# Reading a Nanobody Interface on a YtkA-like Phage Protein

The target is a YtkA-like domain-containing protein from the Cellulophaga phage phiST, and the sequence used here may be only one domain of it.

Target sequence: MRKLILILSFLFISVGFDEVQDIQFVTATIYHAEEDQCNQDPSTTAFMYEIDMNDPYSDRIIAVSRDLLQAFPNESRVKIEGTRYDGIYTVRDKMNGRWTNKIDILINSDMAQGKWYKVKITRID

The binder is a nanobody, a single antibody domain that meets its target mainly through three loops, CDR1, CDR2 and CDR3.

Starting design: QVQLVESGGGLVQAGGSLRLSCAASGSISNIIFMGWYRQAPGKQRELVAAISDDGRTIYADSVKGRFTISRDNAKNTVYLQMNSLKPGDTAVYYCNLYTDTGDYNVRYWGQGTQVTVSS

The predicted pose of the binder on its target:
Amino acid sequence: MRKLILILSFLFISVGFDEVQDIQFVTATIYHAEEDQCNQDPSTTAFMYEIDMNDPYSDRIIAVSRDLLQAFPNESRVKIEGTRYDGIYTVRDKMNGRWTNKIDILINSDMAQGKWYKVKITRID
Amino acid sequence: QVQLVESGGGLVQAGGSLRLSCAASGSISNIIFMGWYRQAPGKQRELVAAISDDGRTIYADSVKGRFTISRDNAKNTVYLQMNSLKPGDTAVYYCNLYTDTGDYNVRYWGQGTQVTVSS
């Protein structure tokens, strides 16, 4: 009686899915720290983050539309591709309820404005 | 169409306590947060404390452990309990309400209440 012991290494190379990063294609615009004509804007975002009002862009902040908050919650790190302002940002703000599938990039008032479609955003944290 | 009524300011000796209140009334949309800012003469207005609609709180570093923000959701009222007051806390304190109307976000400010801490 021959017993053949086959060591089947089930090498499924489970290609270690590093967990699939959340990737979405969105509309991107820019915004400024809000300044009202009669009063200073508060430096405090909707997620209660304190903006550096001397150089708001240095904080690398985006606001997201509310439909994006499950995938890109407060404090998540996000790579932006397809704008003048491509790079790595942190979600610190949220838009009012009328917007969907949109991000806003916080920039300084002297920086160029823009609007971009089909912008790739990737969660990288 | 929104009014903020502040109370509780005044003169107090160092080490004393004050409790500020701010009641919001009128046609109030979805609240993002309520909070307190302060401005001393010759300084920029700064955040003191804020409380979100879901109860999260933040504090300026200079007041952590001494001040406590709380709110009564049923009354749209925010409170600031200020303990262990220092002369550096002297300022006009402003209530702030931040709302989402669906179409845009709106900030409302109170008129301010003076807090003076004497040595």

Residues are numbered sequentially along each chain as shown, not by an antibody scheme. Every structure and outcome below is computed; the changes in binding are predictions, and none has been measured.

In the starting model, the nanobody sits over a stretch of target loop running from Pro42 to Glu50. In CDR1, Ile32 rests against the target's Ala46, and Phe33 lies against Thr44 and Met48. CDR2 adds Ser52, Arg56 and Ile58, all gathered around Met48. From the framework, Tyr37 hydrogen-bonds to Thr44 and Leu47 contacts Glu50. CDR3 contributes Tyr98, also against Ala46, and two charged residues: Asp100, in a salt bridge with the target's Arg66, and Arg107, which touches Pro42 and hydrogen-bonds to the backbone of Thr44. The site therefore mixes a small greasy patch, an exposed positive charge and a good deal of loop backbone.

Each variant below is built on the best design so far, called the baseline, which at first is the starting design.

## Y98S

Tyr98, in CDR3, lays its aromatic ring against the target's Ala46. The substitution Y98S puts a small hydroxyl-bearing side chain there instead.

In the presence of Y98S, predicted binding to the target appears greatly diminished, and the baseline stays as it was. The model no longer places the complex with confidence, so no contact can be assigned to Ser98. A likely reason is lost size: serine is too small to replace the surface a tyrosine ring offers to Ala46.

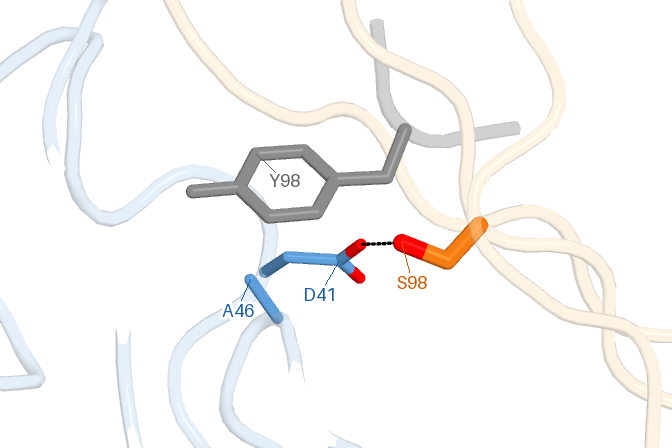
Close-up of Y98S with the target's Asp41 and Ala46; the old side chain is gray, the new one orange and the target's residues blue. In every panel, a dashed line is a polar contact in that particular model; some don't hold up in repeat predictions, and the text doesn't count them.

## I32D

Ile32 sits in CDR1 and, like Tyr98, contacts Ala46. I32D replaces its branched hydrocarbon side chain with a shorter, negatively charged one.

The modeled complex suggests that I32D, versus the baseline, severely loosens binding to the target; the baseline is unchanged. The pose is too uncertain to show what Asp32 touches. The probable cause is polarity, since a carboxylate gains little from a neighbor as nonpolar as alanine and pays a cost for giving up water.

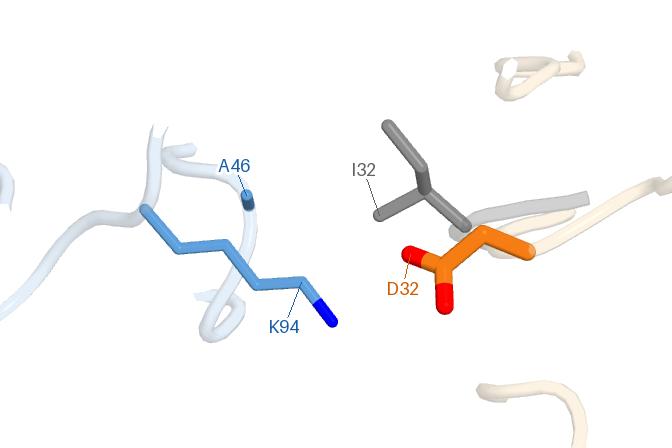
Close-up of I32D, laid onto the earlier design's pose, with the target's Ala46 and Lys94.

## D100F

Asp100, in CDR3, forms a salt bridge with Arg66 of the target. D100F exchanges the acid for a bulky, uncharged aromatic ring.

When D100F is introduced into the baseline, predicted binding to the target is much weakened, and the substitution is not kept. Phe100 has no reliably modeled contacts. The simplest inference is electrostatic: phenylalanine cannot form a salt bridge, so Arg66 loses its charged partner.

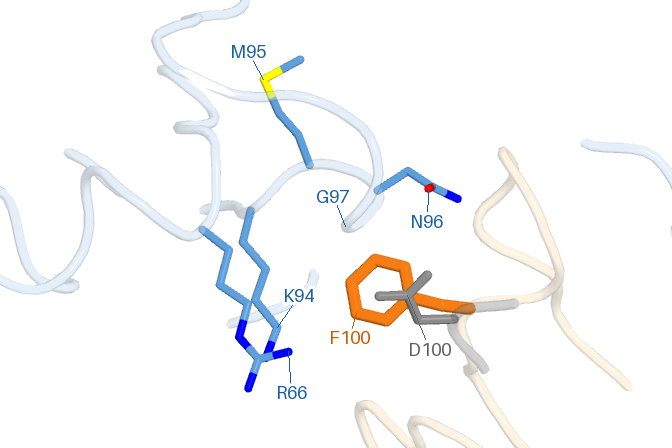
Close-up of D100F with the target's Arg66, Lys94, Met95, Asn96 and Gly97.

## N105S

Asn105 lies further along CDR3 and, in this baseline, only grazes the target's Lys94 and Asn96. N105S trades its amide for a shorter hydroxyl side chain.

It would seem that N105S leaves predicted affinity for the target far lower, so Asn105 remains. No trustworthy arrangement emerges for Ser105. The slight contacts of Asn105 do not readily explain so large an effect; the loss of the amide's reach and polarity may contribute.

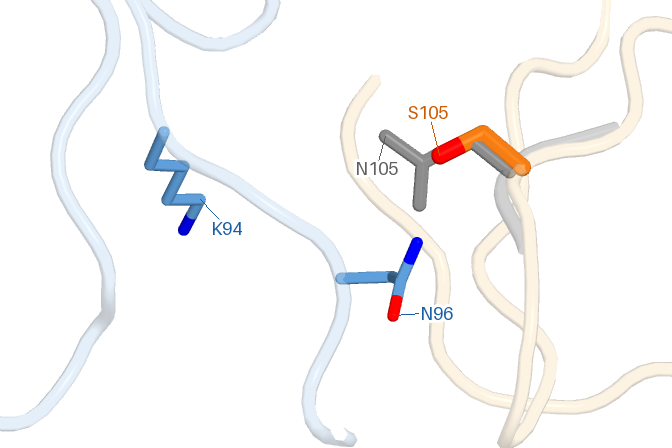
Close-up of N105S, laid onto the earlier design's pose, with the target's Lys94 and Asn96.

## R56F and G102F

Two substitutions arrive together. R56F, in CDR2, replaces an arginine lying against the target's Met48. G102F, in CDR3, replaces a glycine that skims Gly97 and Arg98.

As far as predicted binding to the target goes, the pair R56F and G102F is strongly detrimental, and neither is carried forward. The model gives no dependable position for either phenylalanine. Crowding is one possibility, because G102F puts a large ring where there was no side chain at all, but the two effects cannot be separated here.

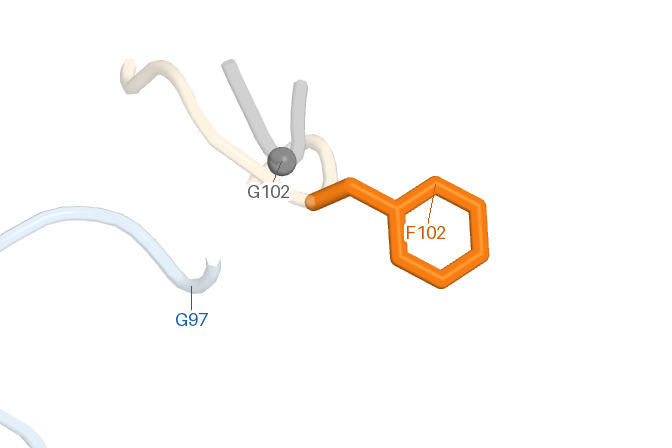
Close-up of G102F, laid onto the earlier design's pose, with the target's Gly97.

## D100E

Position 100 returns, still holding the aspartate that pairs with Arg66. D100E keeps the negative charge and lengthens the side chain by one carbon.

In the presence of D100E, predicted binding to the target appears enhanced, and the substitution joins the baseline. Glu100 keeps the salt bridge with Arg66, lies against Asn96 and hydrogen-bonds to the backbone of Gly97. Nearby, the backbones of Gly102 and Tyr104, along with Asn105, gain hydrogen bonds to Asn96. The extra length plausibly lets one acid serve both Arg66 and the neighboring loop.

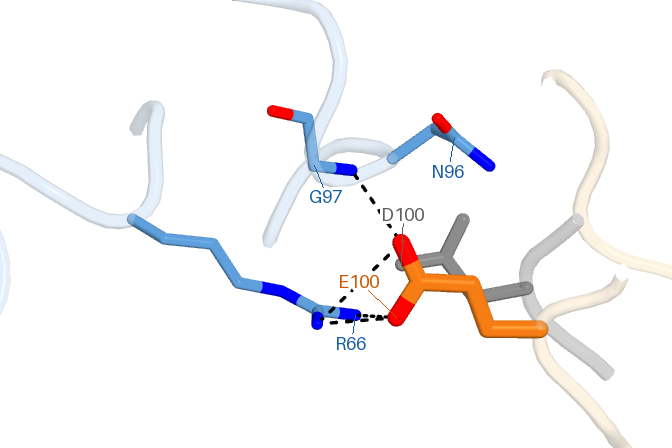
Close-up of D100E with the target's Arg66, Asn96 and Gly97.

## T57S and V106P

T57S, in CDR2, trims a methyl group from a residue that makes only marginal contact with Met48. V106P, in CDR3, replaces a valine that has no steady contact with the target.

The modeled complex suggests that T57S and V106P together, versus the baseline, loosen binding to the target severely; the baseline stands. Neither new residue is confidently placed. The earlier contacts offer little explanation, but proline restricts the backbone, so a disturbed CDR3 shape is a reasonable suspicion, though not one this pairing can isolate.

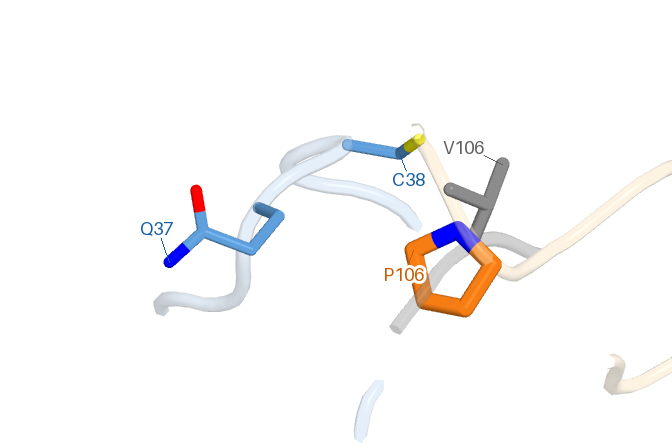
Close-up of V106P, laid onto the earlier design's pose, with the target's Gln37 and Cys38.

## T57N and Y98F

T57N places an amide at the same marginal CDR2 position. Y98F removes only the hydroxyl from the tyrosine that rests on Ala46, leaving its ring in place.

When T57N and Y98F are introduced into the baseline, predicted binding to the target is much weakened, and both are set aside. No secure contacts can be read for Asn57 or Phe98. If Y98F matters, the tyrosine hydroxyl is contributing something beyond the ring's contact with Ala46; T57N could equally be responsible.

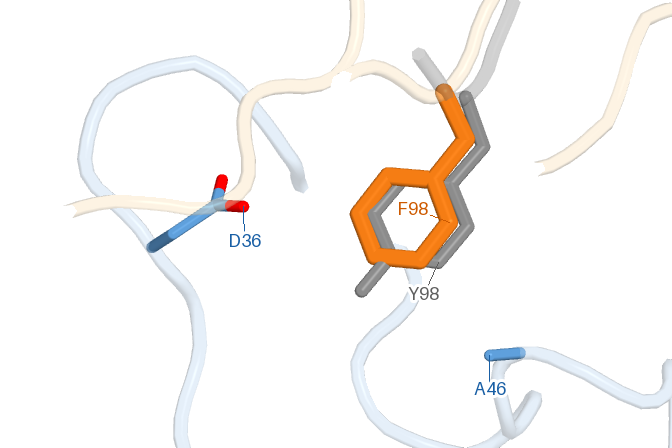
Close-up of Y98F with the target's Asp36 and Ala46.

## D103I and R107Q

Both substitutions fall in CDR3. D103I replaces an aspartate lying against the target's Arg98. R107Q replaces an arginine that, in the current baseline, forms a salt bridge with Asp36 and hydrogen-bonds to the backbone of Thr44.

It would seem that D103I and R107Q together leave predicted affinity for the target far higher, and both enter the baseline. Ile103 still lies against Arg98 and now hydrogen-bonds to it through its own backbone. Gln107 gives up the arginine's contacts, pairs backbone to backbone with Cys38, and both hydrogen-bonds to and lies against Asn39. Tyr37 shifts its hydrogen bond from Thr44 to Asp41, while Leu47 loses its contact with Glu50. Glutamine's neutral amide seems well matched to polar Asn39, but the gain belongs to the pair and cannot be divided between them.

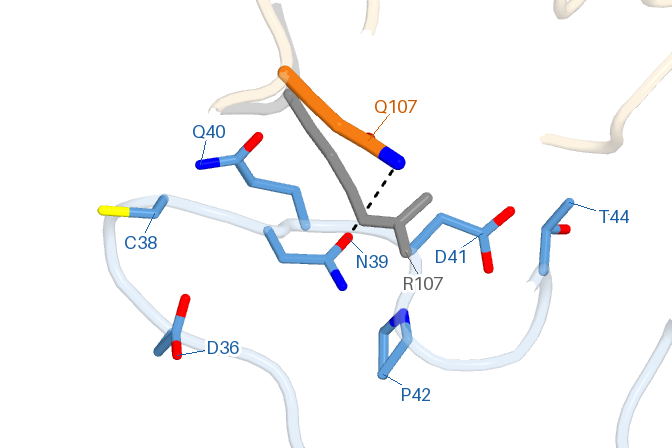
Close-up of R107Q with the target's Asp36, Cys38, Asn39, Gln40, Asp41, Pro42 and Thr44.

## F33A and Y104R

F33A cuts back the CDR1 ring that lies against Thr44 and Met48. Y104R replaces a CDR3 tyrosine whose side chain rests on Cys38 and whose backbone hydrogen-bonds to Asn96.

As far as predicted binding to the target goes, F33A with Y104R is strongly detrimental, and the baseline is retained. The model does not settle on a credible pose for either residue. Both substitutions remove an aromatic ring, and Y104R also brings a positive charge toward a region containing Arg98; either could account for the loss.

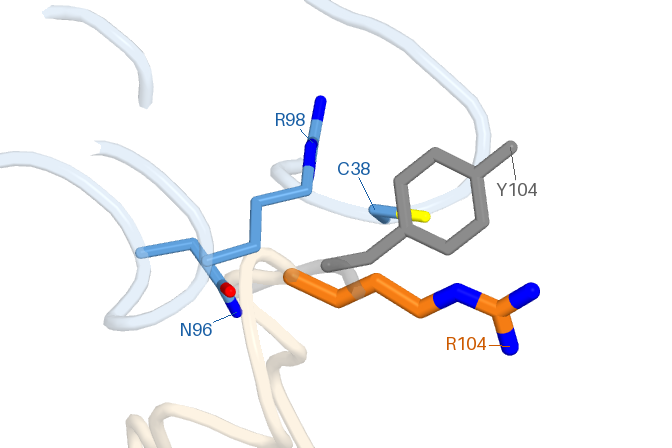
Close-up of Y104R, laid onto the earlier design's pose, with the target's Cys38, Asn96 and Arg98.

## N105E

Asn105 now does more than it did in the starting design: it hydrogen-bonds to the target's Asn96 and lies against it. N105E turns the neutral amide into a longer, negatively charged acid.

In the presence of N105E, predicted binding to the target appears sharply diminished, so the asparagine stays. Glu105 has no firmly modeled contacts. Like serine, glutamate lacks the amide, which suggests that this group suits the position beside Asn96.

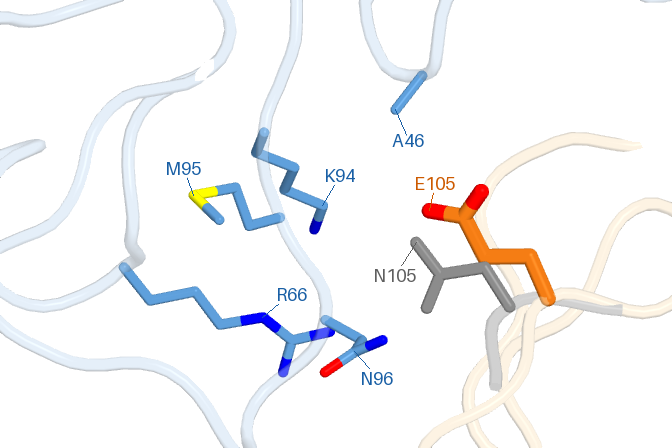
Close-up of N105E with the target's Ala46, Arg66, Lys94, Met95 and Asn96.

## F33N and E100H

F33N swaps the ring over Thr44 and Met48 for a small polar amide. E100H replaces the glutamate that pairs with Arg66, lies against Asn96 and hydrogen-bonds to the backbone of Gly97.

The modeled complex suggests that F33N and E100H, versus the baseline, greatly loosen binding to the target; neither is adopted. Asn33 and His100 both lack a reliable placement. The pair removes both a ring beside Met48 and the negative charge facing Arg66, and the model cannot say which loss weighs more.

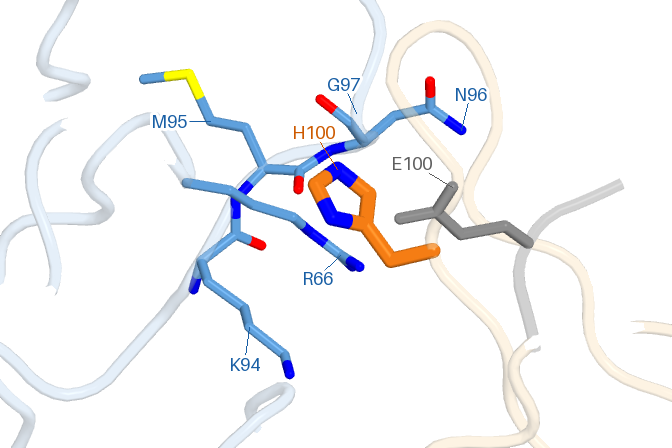
Close-up of E100H, laid onto the earlier design's pose, with the target's Arg66, Lys94, Met95, Asn96 and Gly97.

## F33Y

Phe33 still lies against Thr44 and Met48. F33Y retains the aromatic ring and adds a hydroxyl.

When F33Y is introduced into the baseline, predicted binding to the target is improved, and Tyr33 is carried forward. Its listed contacts are the same two, Thr44 and Met48, so they do not explain the gain. The added hydroxyl may simply suit the partly polar surroundings.

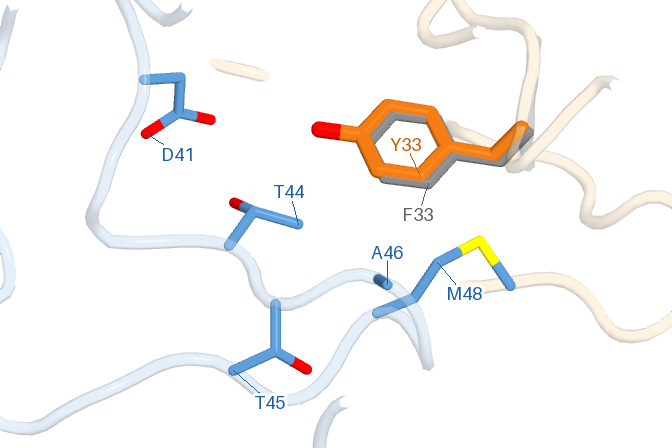
Close-up of F33Y with the target's Asp41, Thr44, Thr45, Ala46 and Met48.

## Y104E

Tyr104 rests on Cys38, with its backbone hydrogen-bonded to Asn96. Y104E replaces the ring with a flexible acid.

It would seem that Y104E leaves predicted affinity for the target lower, and Tyr104 is kept. The pose remains readable: Glu104 keeps both earlier contacts and adds a salt bridge with Arg98. However, Ile103 loses its contact with Arg98, and a backbone hydrogen bond to Asn96 passes from Gly102 to Thr101. The new charge pair apparently does not repay the loss of the ring and the rearrangement around it.

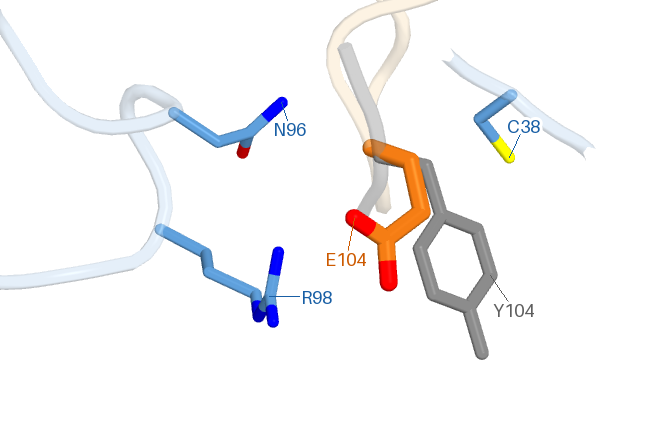
Close-up of Y104E with the target's Cys38, Asn96 and Arg98.

## Y33L

Tyr33 now occupies the CDR1 position against Thr44 and Met48. Y33L offers a greasy side chain with neither ring nor hydroxyl.

As far as predicted binding to the target goes, Y33L is strongly detrimental, and the baseline keeps its tyrosine. Leu33 cannot be placed with confidence. Since leucine is itself hydrophobic, greasiness alone does not seem to be enough; the flat aromatic ring is probably what matters.

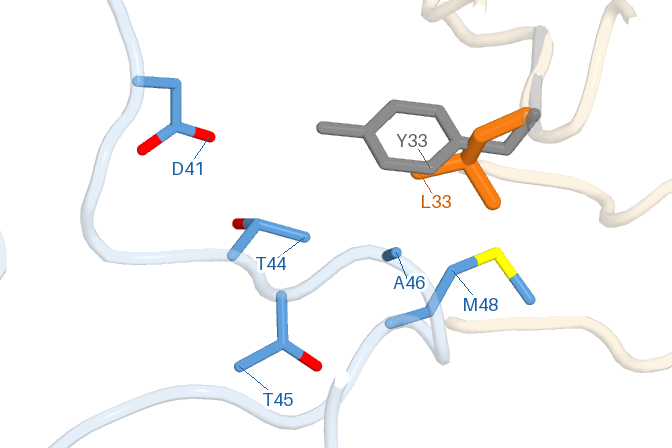
Close-up of Y33L, laid onto the earlier design's pose, with the target's Asp41, Thr44, Thr45, Ala46 and Met48.

## The design that emerges

The best-ranked design is the one completed by F33Y. It carries F33Y, D100E, D103I and R107Q, and its predicted binding is far better than that of the starting design.

Final design: QVQLVESGGGLVQAGGSLRLSCAASGSISNIIYMGWYRQAPGKQRELVAAISDDGRTIYADSVKGRFTISRDNAKNTVYLQMNSLKPGDTAVYYCNLYTETGIYNVQYWGQGTQVTVSS

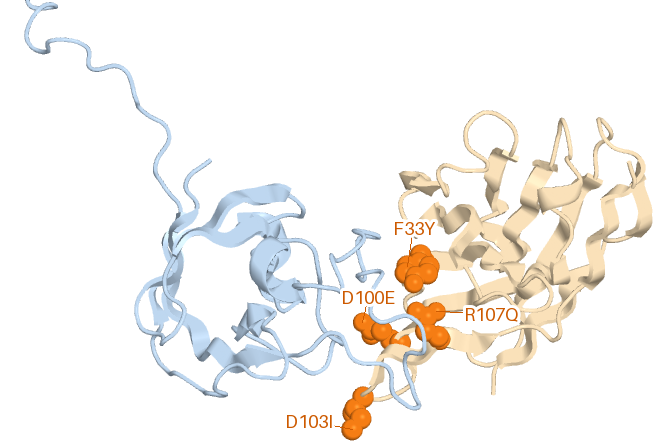
The whole final complex, with the target pale blue, the binder pale orange, and the side chains that differ from the start shown as orange spheres.

## What this target wants from a binder

The predictions favor an aromatic residue at binder position 33, against the target's Thr44 and Met48. Tyrosine ranks above phenylalanine, and leucine fails alone; alanine and asparagine also fail, though each was tried with a second change. Beside it, Ala46 favors isoleucine at 32 over aspartate, and tyrosine at 98 over serine. Whether phenylalanine could serve at 98 is unresolved.

Position 100 needs an acid for Arg66, and glutamate's longer reach is preferred to aspartate's. Phenylalanine loses the charge and fares badly, as does histidine in a paired variant. Position 105 favors asparagine beside Asn96, with both serine and glutamate predicted to be much worse. At 104, tyrosine against Cys38 is preferred to glutamate, even though the acid finds Arg98; arginine fails only in company with F33A.

Isoleucine at 103 and glutamine at 107 are favored as a pair, engaging Arg98, Cys38 and Asn39. Around them, much of the interface depends on backbone hydrogen bonds, so the shape of CDR3 probably matters as much as its side chains. Bulk at 102 and proline at 106 are therefore best treated with caution, although neither was tested alone. Above all, the predictions advise against spending an aromatic contact to buy a new charge, or giving up the acid that answers Arg66.